# Shaping a minibinder for a limpet CARD protein

Our target was a CARD domain-containing protein from the limpet Patella caerulea, and the sequence used may represent just one domain of it.

Target sequence: MAQNRMSQSDYERIRTNYLYLIENLQAKNITGHLFQYGVIDHDDLEEINLREENKGRKAGVEILITKLRWCAGDSFNLFIKSLEEKGYHEVAQILKVSQYCLNIGYY

The site was a mostly helical surface near the target's C-terminus, and the binder was a helical chain of 87 residues.

Starting binder: SSEEAEKLKKQLAALLMQMLQALQSNNFPGVEKLAKQFRKLLKKFKKVMDDGDKEEYEKLKEMFSIIENLHKLRKEKAKKKKGGKKQ

Predicted starting complex, target first:
């Protein structure tokens, strides 16, 4: 079944870490990787980067997170991969542990 | 996998989540207390697990190692910010 958005369990990892992500990311640093991996399209990339440019770093992260909800498939794992490649190692590790814990809890 | 092994697996995952939450609020003593509980339950899990549980046991150890490394780094970072360098 094709999904038009990120799975509930994957997005829950993002939602429960929302404030941490807002404080610790600059969306502009990772939008290129997300685009190259097909997580977001070109219009998304431009909208995120323009929002950051016009309304600041945190506004850029806010719209990035909003758009991730509409990203299906392997988007959560590609988001983590993008974080790792751009040096956001602590953020990636926190999301990995959170994903593991909730995957166990669902069975 | 036995019913006890499955129960312990869920308890271990809950402890990992609690440690992560404590870490994100810089509750380092809380992380330490939860880590002691985790190690105790992990030993119990190892005693009751079968061959089918071996991969999960290794994954639980890996996730715990991640949390312990993050805990160590954040404690050291918090120490430096409080003026761990005094003249």
């Amino acid at each position: 079944m094709a999904q038009n958005r990120m799975s509930q369990s994957d997005y829950e990892r993002i939602r429960t870490n929302y404030l941490y992500l807002i404080e610790n990311l600059q969306a502009k640093n990772i939008t290129g990787h997300l685009f190259q991996y097909g997580v977001i399209d070109h219009d998304d990339l431009e909208e995120i980067n323009l929002r950051e440019e016009n309304k600041g770093r945190k506004a850029g992260v806010e719209i990035l997170i909003t758009k991730l909800r509409w990203c299906a498939g392997d988007s959560f794992n590609l988001f983590i991969k993008s974080l790792e490649e751009k040096g956001y190692h602590e953020v990636a590790q926190i999301l990995k542990v959170s994903q593991y814990c909730l995957n166990i809890g669902y069975y | 996998s036995s019913e006890e092994a499955e129960k312990l697996k869920k308890q271990l995952a809950a402890l990992l989540m609690q440690m992560l939450q404590a870490l994100q609020s810089n509750n380092f003593p809380g992380v330490e207390k939860l880590a002691k509980q985790f190690r105790k339950l992990l030993k119990k899990f190892k005693k009751v697990m079968d061959d089918g549980d071996k991969e999960e046991y290794e994954k639980l150890k890996e996730m715990f190692s991640i949390i312990e490394n993050l805990h160590k780094l954040r404690k050291e970072k918090a120490k430096k910010k409080k003026g761990g360098k005094k003249q």

Every structure here was computed, and every effect rests on how a predicted interface scored, with nothing measured.

On the target, the site ran from Glu90 through Gln93, Ile94, Val97, Ser98, Tyr100 and Cys101 to Ile104, with Tyr20 and the loop residue Tyr107 nearby. The binder faced it with helices 1 and 3. Each candidate was built from the best design so far, which we will call the reference, and compared with it. All replacements were in the binder.

## 1. Ile67Val

Ile67Val was predicted to boost binding. Both side chains, in helix 3, rested against target Val97, so valine kept a hydrophobic contact with one carbon fewer. Helix 1 contacts shifted: binder Ala13 gained target Cys101, while binder Leu16 lost target Tyr100 and binder Leu20 lost target Ile94 and Ser98. The smaller residue may have let the helices settle better, though the contacts alone did not explain the gain. This candidate became the reference.

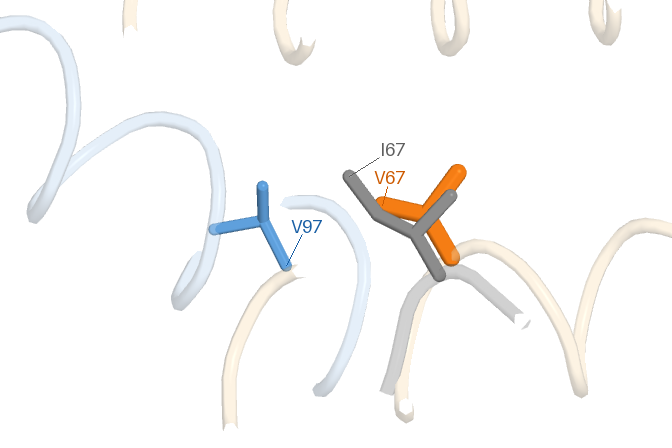
Ile67Val beside target Val97, with the old side chain in gray, the new one in orange and target residues in blue. These views use one predicted model apiece and draw its polar contacts as dashes; the description keeps to bonds found in a majority of the models.

## 2. Glu56Leu/Lys59Tyr/Arg74Leu

Glu56Leu/Lys59Tyr/Arg74Leu brought a large predicted loss. In helix 3, Glu56 had hydrogen-bonded to target Tyr100, Lys59 had lain against the same residue, and Arg74 had formed a salt bridge with target Glu90. The candidate could not be placed reliably on the target. Leucine offers neither hydrogen bonding nor charge, which may have mattered, but the individual effects could not be separated.

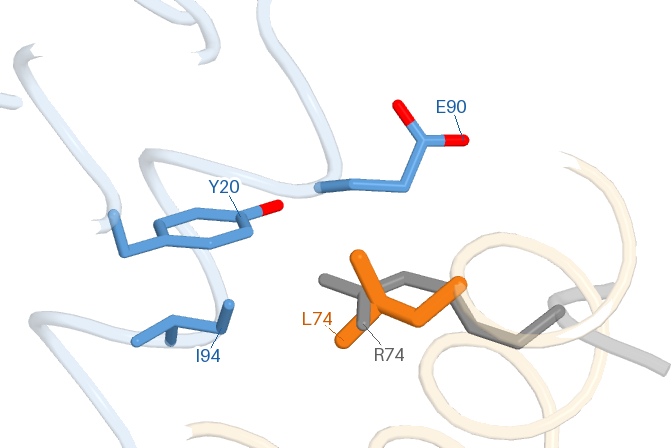
Arg74Leu with target Tyr20, Glu90 and Ile94.

## 3. Gly30Ala

With Gly30Ala, predicted affinity stayed about level. This helix 2 position made no lasting target contact with either residue. Alanine generally suits helices better than glycine, but no benefit showed here, and the reference stood.

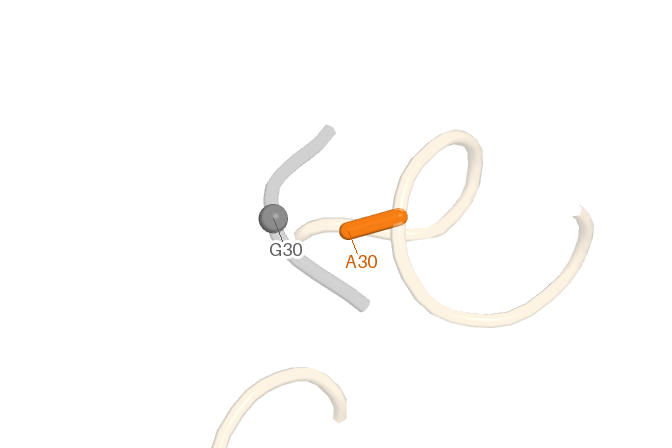
Gly30Ala, with no target residue near enough to draw.

## 4. Glu56Asn

Glu56Asn scored about even with the reference. Asparagine gave up glutamate's nonpolar contact with target Tyr100 but still hydrogen-bonded to that residue, now through the backbone as well. A negative charge therefore seemed unnecessary here. The replacement was not carried forward.

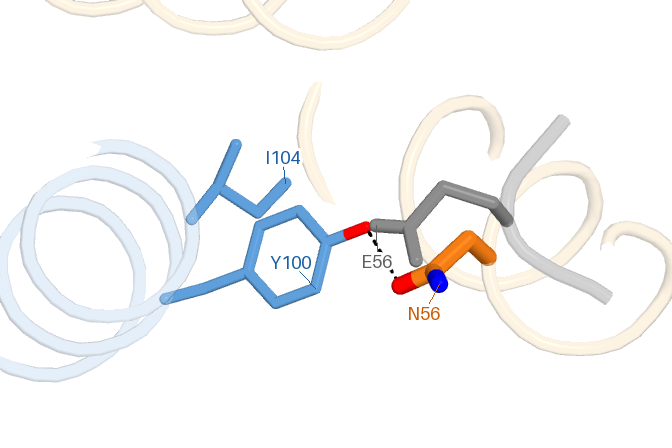
Glu56Asn near target Tyr100 and Ile104.

## 5. Leu20Ile

Leu20Ile left the modelled interaction essentially unchanged. In helix 1, isoleucine met target Val97 as leucine had, although binder Gln24 lost contact with target Tyr20. The two isomers have similar size and hydrophobicity, which probably explained the tie. Leucine stayed.

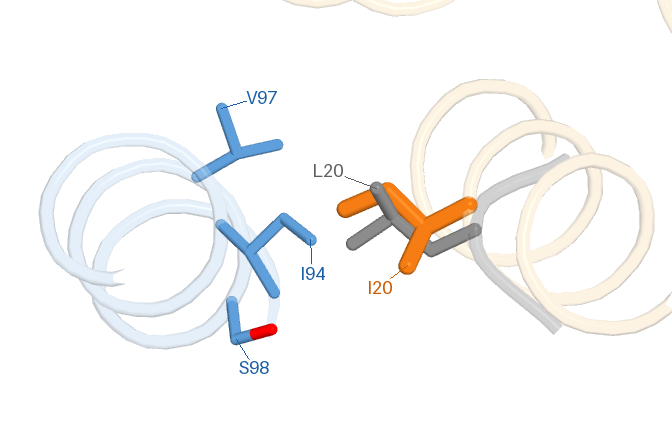
Leu20Ile facing target Ile94, Val97 and Ser98.

## 6. Leu20Phe

Predicted affinity decreased with Leu20Phe. The ring reached beyond target Val97 to Ile94 and Ser98, and binder Asn69 gained a hydrogen bond to target Gln93. However, binder Ala13 and Leu16 both lost target Cys101, and binder Gln24 lost target Tyr20. The extra bulk may have nudged helix 1 out of position, so that broader local contact came at a cost elsewhere.

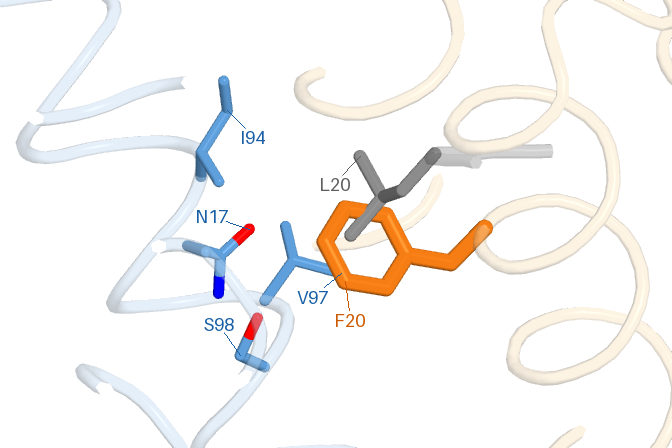
Leu20Phe among target Asn17, Ile94, Val97 and Ser98.

## 7. Lys9Gln/Leu16Tyr/Leu70Ala

Lys9Gln/Leu16Tyr/Leu70Ala scored far below the reference. Lys9 had only grazed target Ile104, whereas Leu16 had sat against target Cys101 and Leu70 against target Glu90. No dependable bound arrangement emerged. Crowding in helix 1 and a gap beside helix 3 were both plausible, but neither was tested alone.

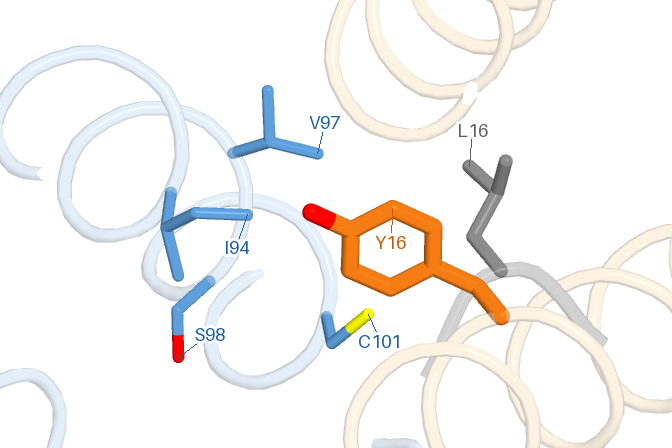
Leu16Tyr with target Ile94, Val97, Ser98 and Cys101.

## 8. Lys59Trp/Leu60Tyr/Arg74Tyr

The modelled interaction got weaker with Lys59Trp/Leu60Tyr/Arg74Tyr. Trp59 kept lysine's contact with target Tyr100, but Tyr60 lost the one leucine had made. Tyr74 lay against target Glu90 and replaced arginine's salt bridge with a hydrogen bond, while binder Lys77 picked up a salt bridge to that glutamate. Binder Gln24 also lost target Tyr20. Together, these aromatic side chains apparently fitted helix 3's stretch of the interface less well.

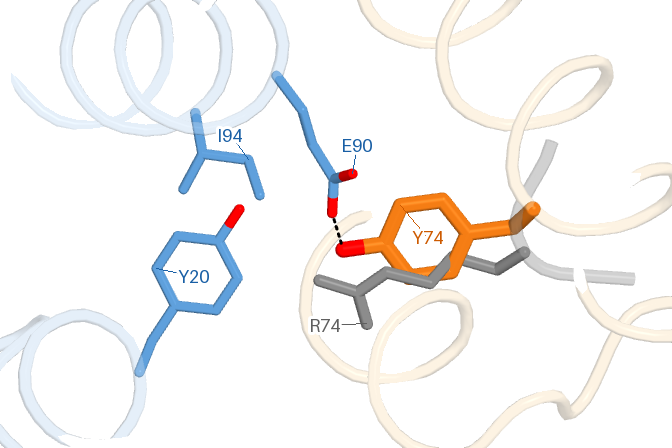
Arg74Tyr near target Tyr20, Glu90 and Ile94.

## 9. Lys10Met

Lys10Met made no appreciable difference to predicted binding. Lysine had skimmed target Ile104, and methionine just brushed Ile104, Gly105 and Tyr106. This part of helix 1 was probably too peripheral for added hydrophobicity to help, and the reference was kept.

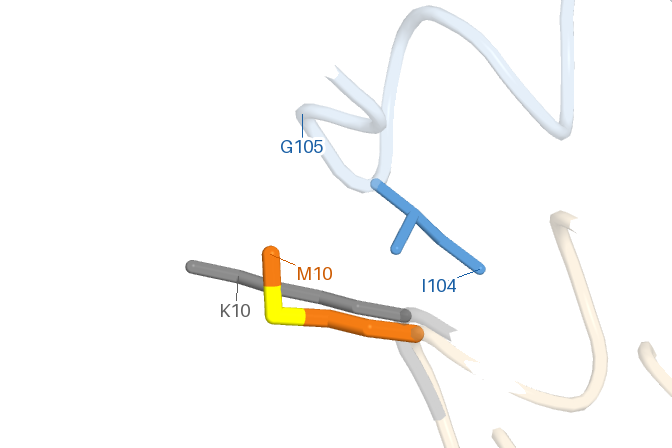
Lys10Met beside target Ile104 and Gly105.

## 10. Leu20Gln

Leu20Gln was predicted to diminish binding. Glutamine kept contact with target Val97 and added Ile94, while binder Gln24 lost target Tyr20. A polar amide against those hydrophobic residues probably gave up water without adequate compensation. Alongside the isoleucine and phenylalanine results, this suggested that position 20 preferred a medium-sized aliphatic side chain.

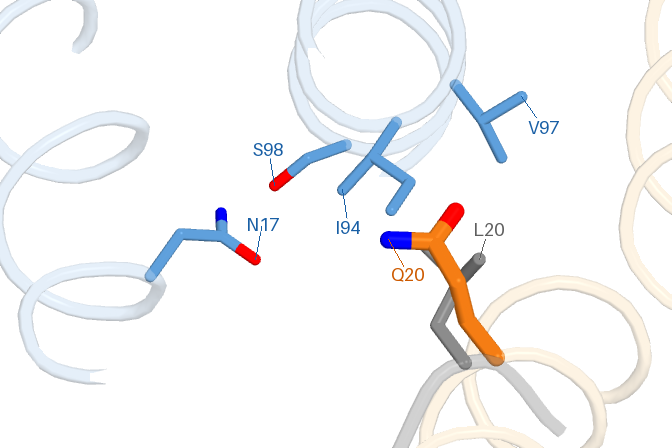
Leu20Gln with target Asn17, Ile94, Val97 and Ser98.

## 11. Ile66Gln

Ile66Gln produced a predicted loss. Isoleucine in helix 3 had touched both Gln93 and Val97 of the target, but glutamine retained only Gln93. Binder Lys10 gained target Tyr107 and binder Leu70 gained target Ile94, yet leaving Val97 less covered seemed to outweigh those additions.

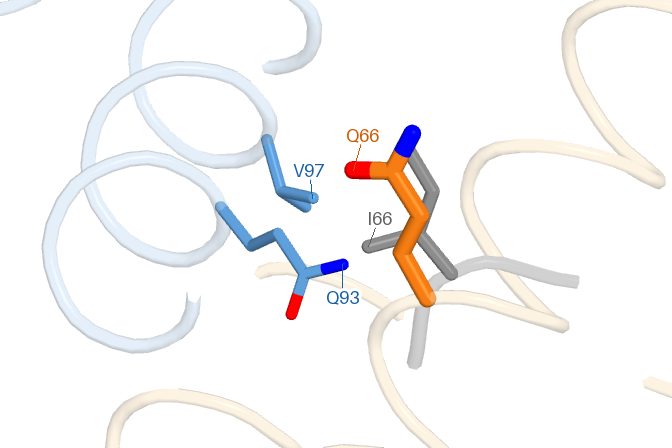
Ile66Gln facing target Gln93 and Val97.

## 12. Leu20Ile/Leu41Ala/Leu60Phe

Predicted affinity held roughly steady with Leu20Ile/Leu41Ala/Leu60Phe. Ile20 again met target Val97, and position 41, in helix 2, stayed out of the interface. Phe60 extended leucine's contact with target Tyr100 to include Ile104, while binder Glu56 lost its hold on Tyr100. These changes may have cancelled out, and none was adopted.

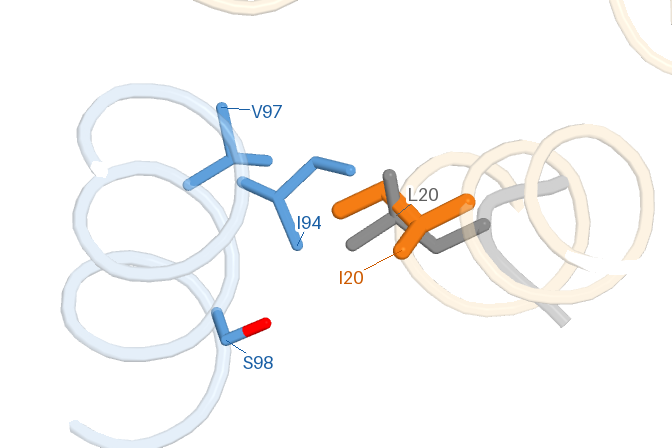
Leu20Ile alongside target Ile94, Val97 and Ser98.

## 13. Leu16Gln/Leu20Lys/Glu56Leu

Leu16Gln/Leu20Lys/Glu56Leu was predicted to diminish binding sharply. The original leucines had covered target Cys101 and Val97, and Glu56 had hydrogen-bonded to target Tyr100. The candidate's position on the target was too uncertain to read new contacts. Putting an amide and a charge on helix 1's hydrophobic face was a likely cause, consistent with Leu20Gln, although Glu56Leu could also have contributed.

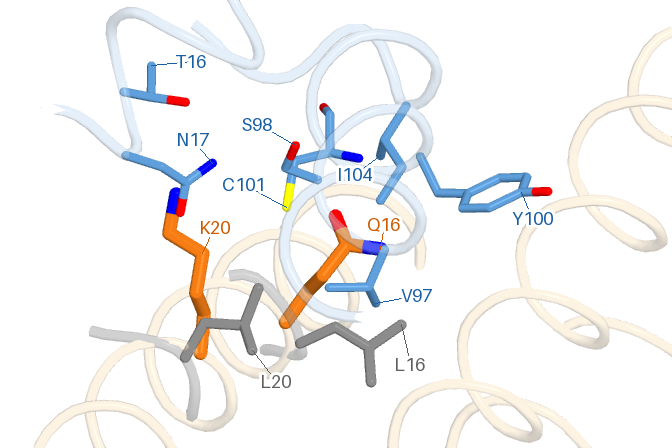
Leu16Gln and Leu20Lys near target residues including Val97, Ser98, Tyr100 and Cys101.

## 14. Val67Asp/Asn69Gln/Leu70Lys

The modelled interaction became much weaker with Val67Asp/Asn69Gln/Leu70Lys. Asp67 abandoned valine's contact with target Val97 and only skimmed Gln93. Gln69 lost asparagine's faint touch on target Gln93, while Lys70, like leucine, lay against target Glu90. Binder Ile66 also lost target Val97, and binder Ala13 and Leu16 lost target Cys101. A carboxylate is a poor partner for a hydrophobic patch, making Asp67 a reasonable but unproven suspect.

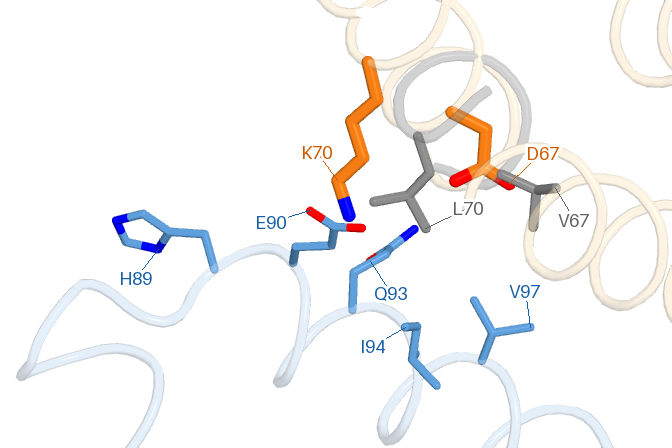
Leu70Lys and Val67Asp with target His89, Glu90, Gln93, Ile94 and Val97.

## 15. Gln24Val/Lys59Gln/Ile66Thr

Gln24Val/Lys59Gln/Ile66Thr scored above the reference. In helix 1, Val24 gave up glutamine's hydrogen bond to target Asn17 but stayed against target Tyr20, offering the ring a nonpolar partner. Gln59 kept lysine's contact with target Tyr100, without the charge. Thr66 held both Gln93 and Val97 of the target, as isoleucine had and glutamine had not, perhaps because threonine shares isoleucine's branching near the backbone. No single replacement could be credited, and all three entered the new reference.

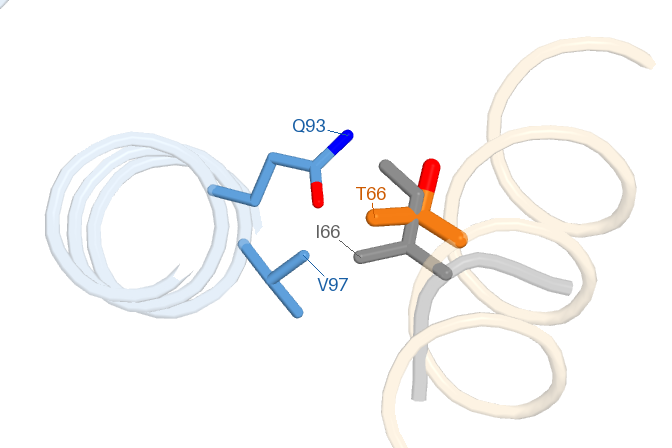
Ile66Thr beside target Gln93 and Val97.

## 16. Ala13Leu/Leu60Val/Leu70Val

Predicted affinity decreased steeply with Ala13Leu/Leu60Val/Leu70Val. Leu13 added target Tyr100 to alanine's partners, Cys101 and Ile104. Val60 still met target Tyr100, and Val70 still met target Glu90 and Gln93, while binder Met17 lost target Ser98. With so much retained, the contacts said little about the size of the loss. Enlarging helix 1's face while trimming helix 3's may have spoiled the fit.

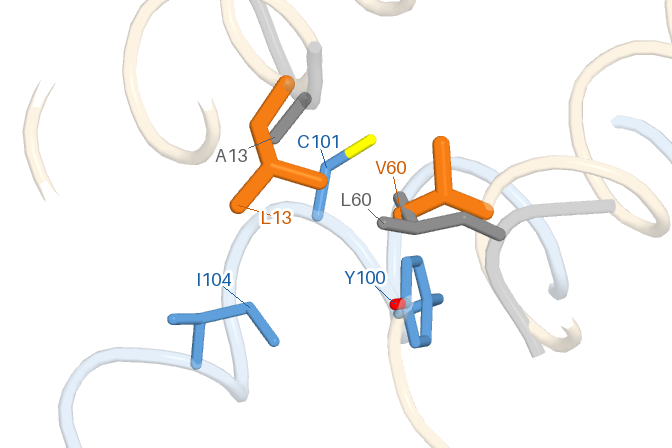
Ala13Leu and Leu60Val around target Tyr100, Cys101 and Ile104.

## 17. Lys85Pro

Lys85Pro gave neither a clear predicted gain nor a loss. This position lay in the binder's C-terminal loop, where neither residue engaged the target consistently. Proline's rigidity apparently mattered little there, and lysine remained.

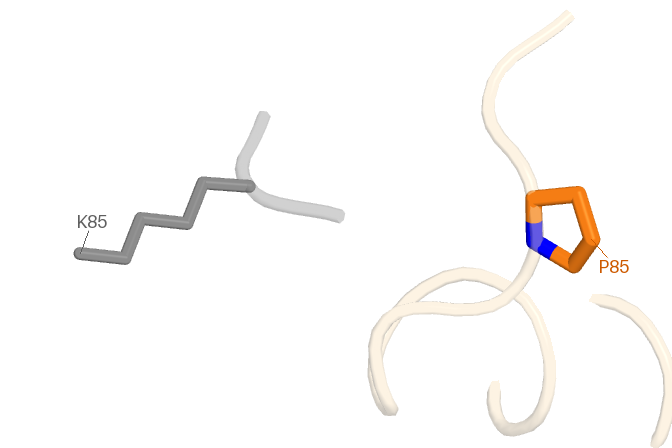
Lys85Pro, with the old binder laid onto the new pose and no target residue close enough to draw.

## 18. Ala13Gly/Val24Pro/Glu56Asn

A large predicted loss followed Ala13Gly/Val24Pro/Glu56Asn. Without alanine's methyl group, Gly13 only grazed target Cys101 and Ile104. Pro24 kept valine's contact with target Tyr20, and position 56 stayed marginal to target Tyr100 and Ile104. Since Glu56Asn alone had been neutral in an earlier reference, the other two were likelier causes. Glycine and proline both tend to destabilize helices, and both sat in helix 1.

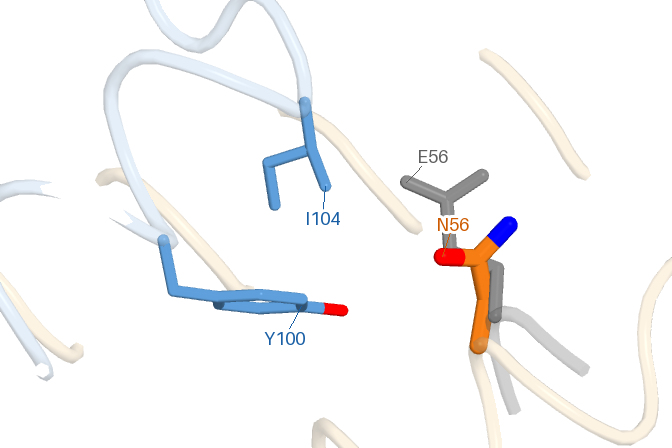
Glu56Asn with target Tyr100 and Ile104.

## 19. Lys10Arg/Ala13Leu/Met63Phe

Lys10Arg/Ala13Leu/Met63Phe landed far below the reference in predicted affinity. Arg10 lost lysine's light contacts with target Ile104 and Tyr107, and Leu13 again added target Tyr100. Phe63 kept methionine's partners, target Val97 and Tyr100, but binder Thr66 lost Val97. Two bulkier residues near target Tyr100 may have pushed the surfaces apart, although neither was tested alone.

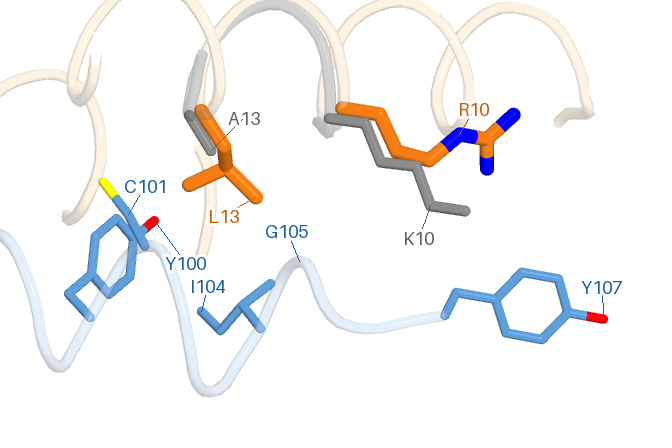
Ala13Leu and Lys10Arg near target Tyr100, Cys101, Ile104, Gly105 and Tyr107.

## What the predictions favored for this target

The best design was candidate 15, carrying Gln24Val/Lys59Gln/Ile66Thr/Ile67Val. It scored far above the starting binder, and its interface was predicted with confidence.

Final binder: SSEEAEKLKKQLAALLMQMLQALVSNNFPGVEKLAKQFRKLLKKFKKVMDDGDKEEYEQLKEMFSTVENLHKLRKEKAKKKKGGKKQ

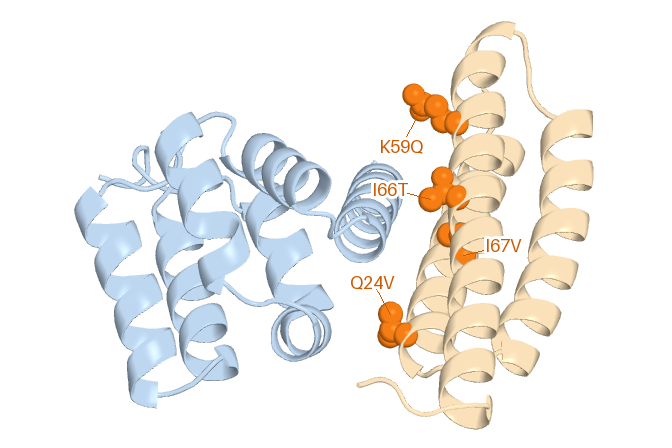
The whole final complex, with the target in pale blue, the binder in pale orange and side chains that differ from the start as orange spheres.

The predictions favored a close, mostly nonpolar fit around target Val97, Tyr100 and Cys101. In binder helix 1, that meant small Ala13 against target Cys101 and Ile104, with Leu16 and Met17 also covering Cys101. Every candidate that changed binder position 13 scored far lower, though always with other replacements present. Binder position 20 suited leucine or isoleucine against target Val97, and binder Val24 supplied a compact partner for target Tyr20.

In binder helix 3, the favored design had short, branched Thr66 and Val67 against target Val97, with valine preferred to isoleucine at 67. Binder Gln59, Leu60 and flexible Met63 surrounded target Tyr100. Binder Leu70 lay against target Glu90 and Gln93, and positively charged Arg74 paired with that glutamate. Binder positions 10, 30, 56 and 85 tolerated the single replacements tried.

The clearest things to avoid, by these predictions, were phenylalanine or glutamine at binder position 20 and glutamine at 66. Combined replacements also argued, less directly, against charges facing target Val97, glycine or proline on the contact face of helix 1, and several bulky additions at once. Reaching more target residues was no guarantee of better predicted binding, and every replacement that was kept made a side chain smaller while preserving its nonpolar contacts.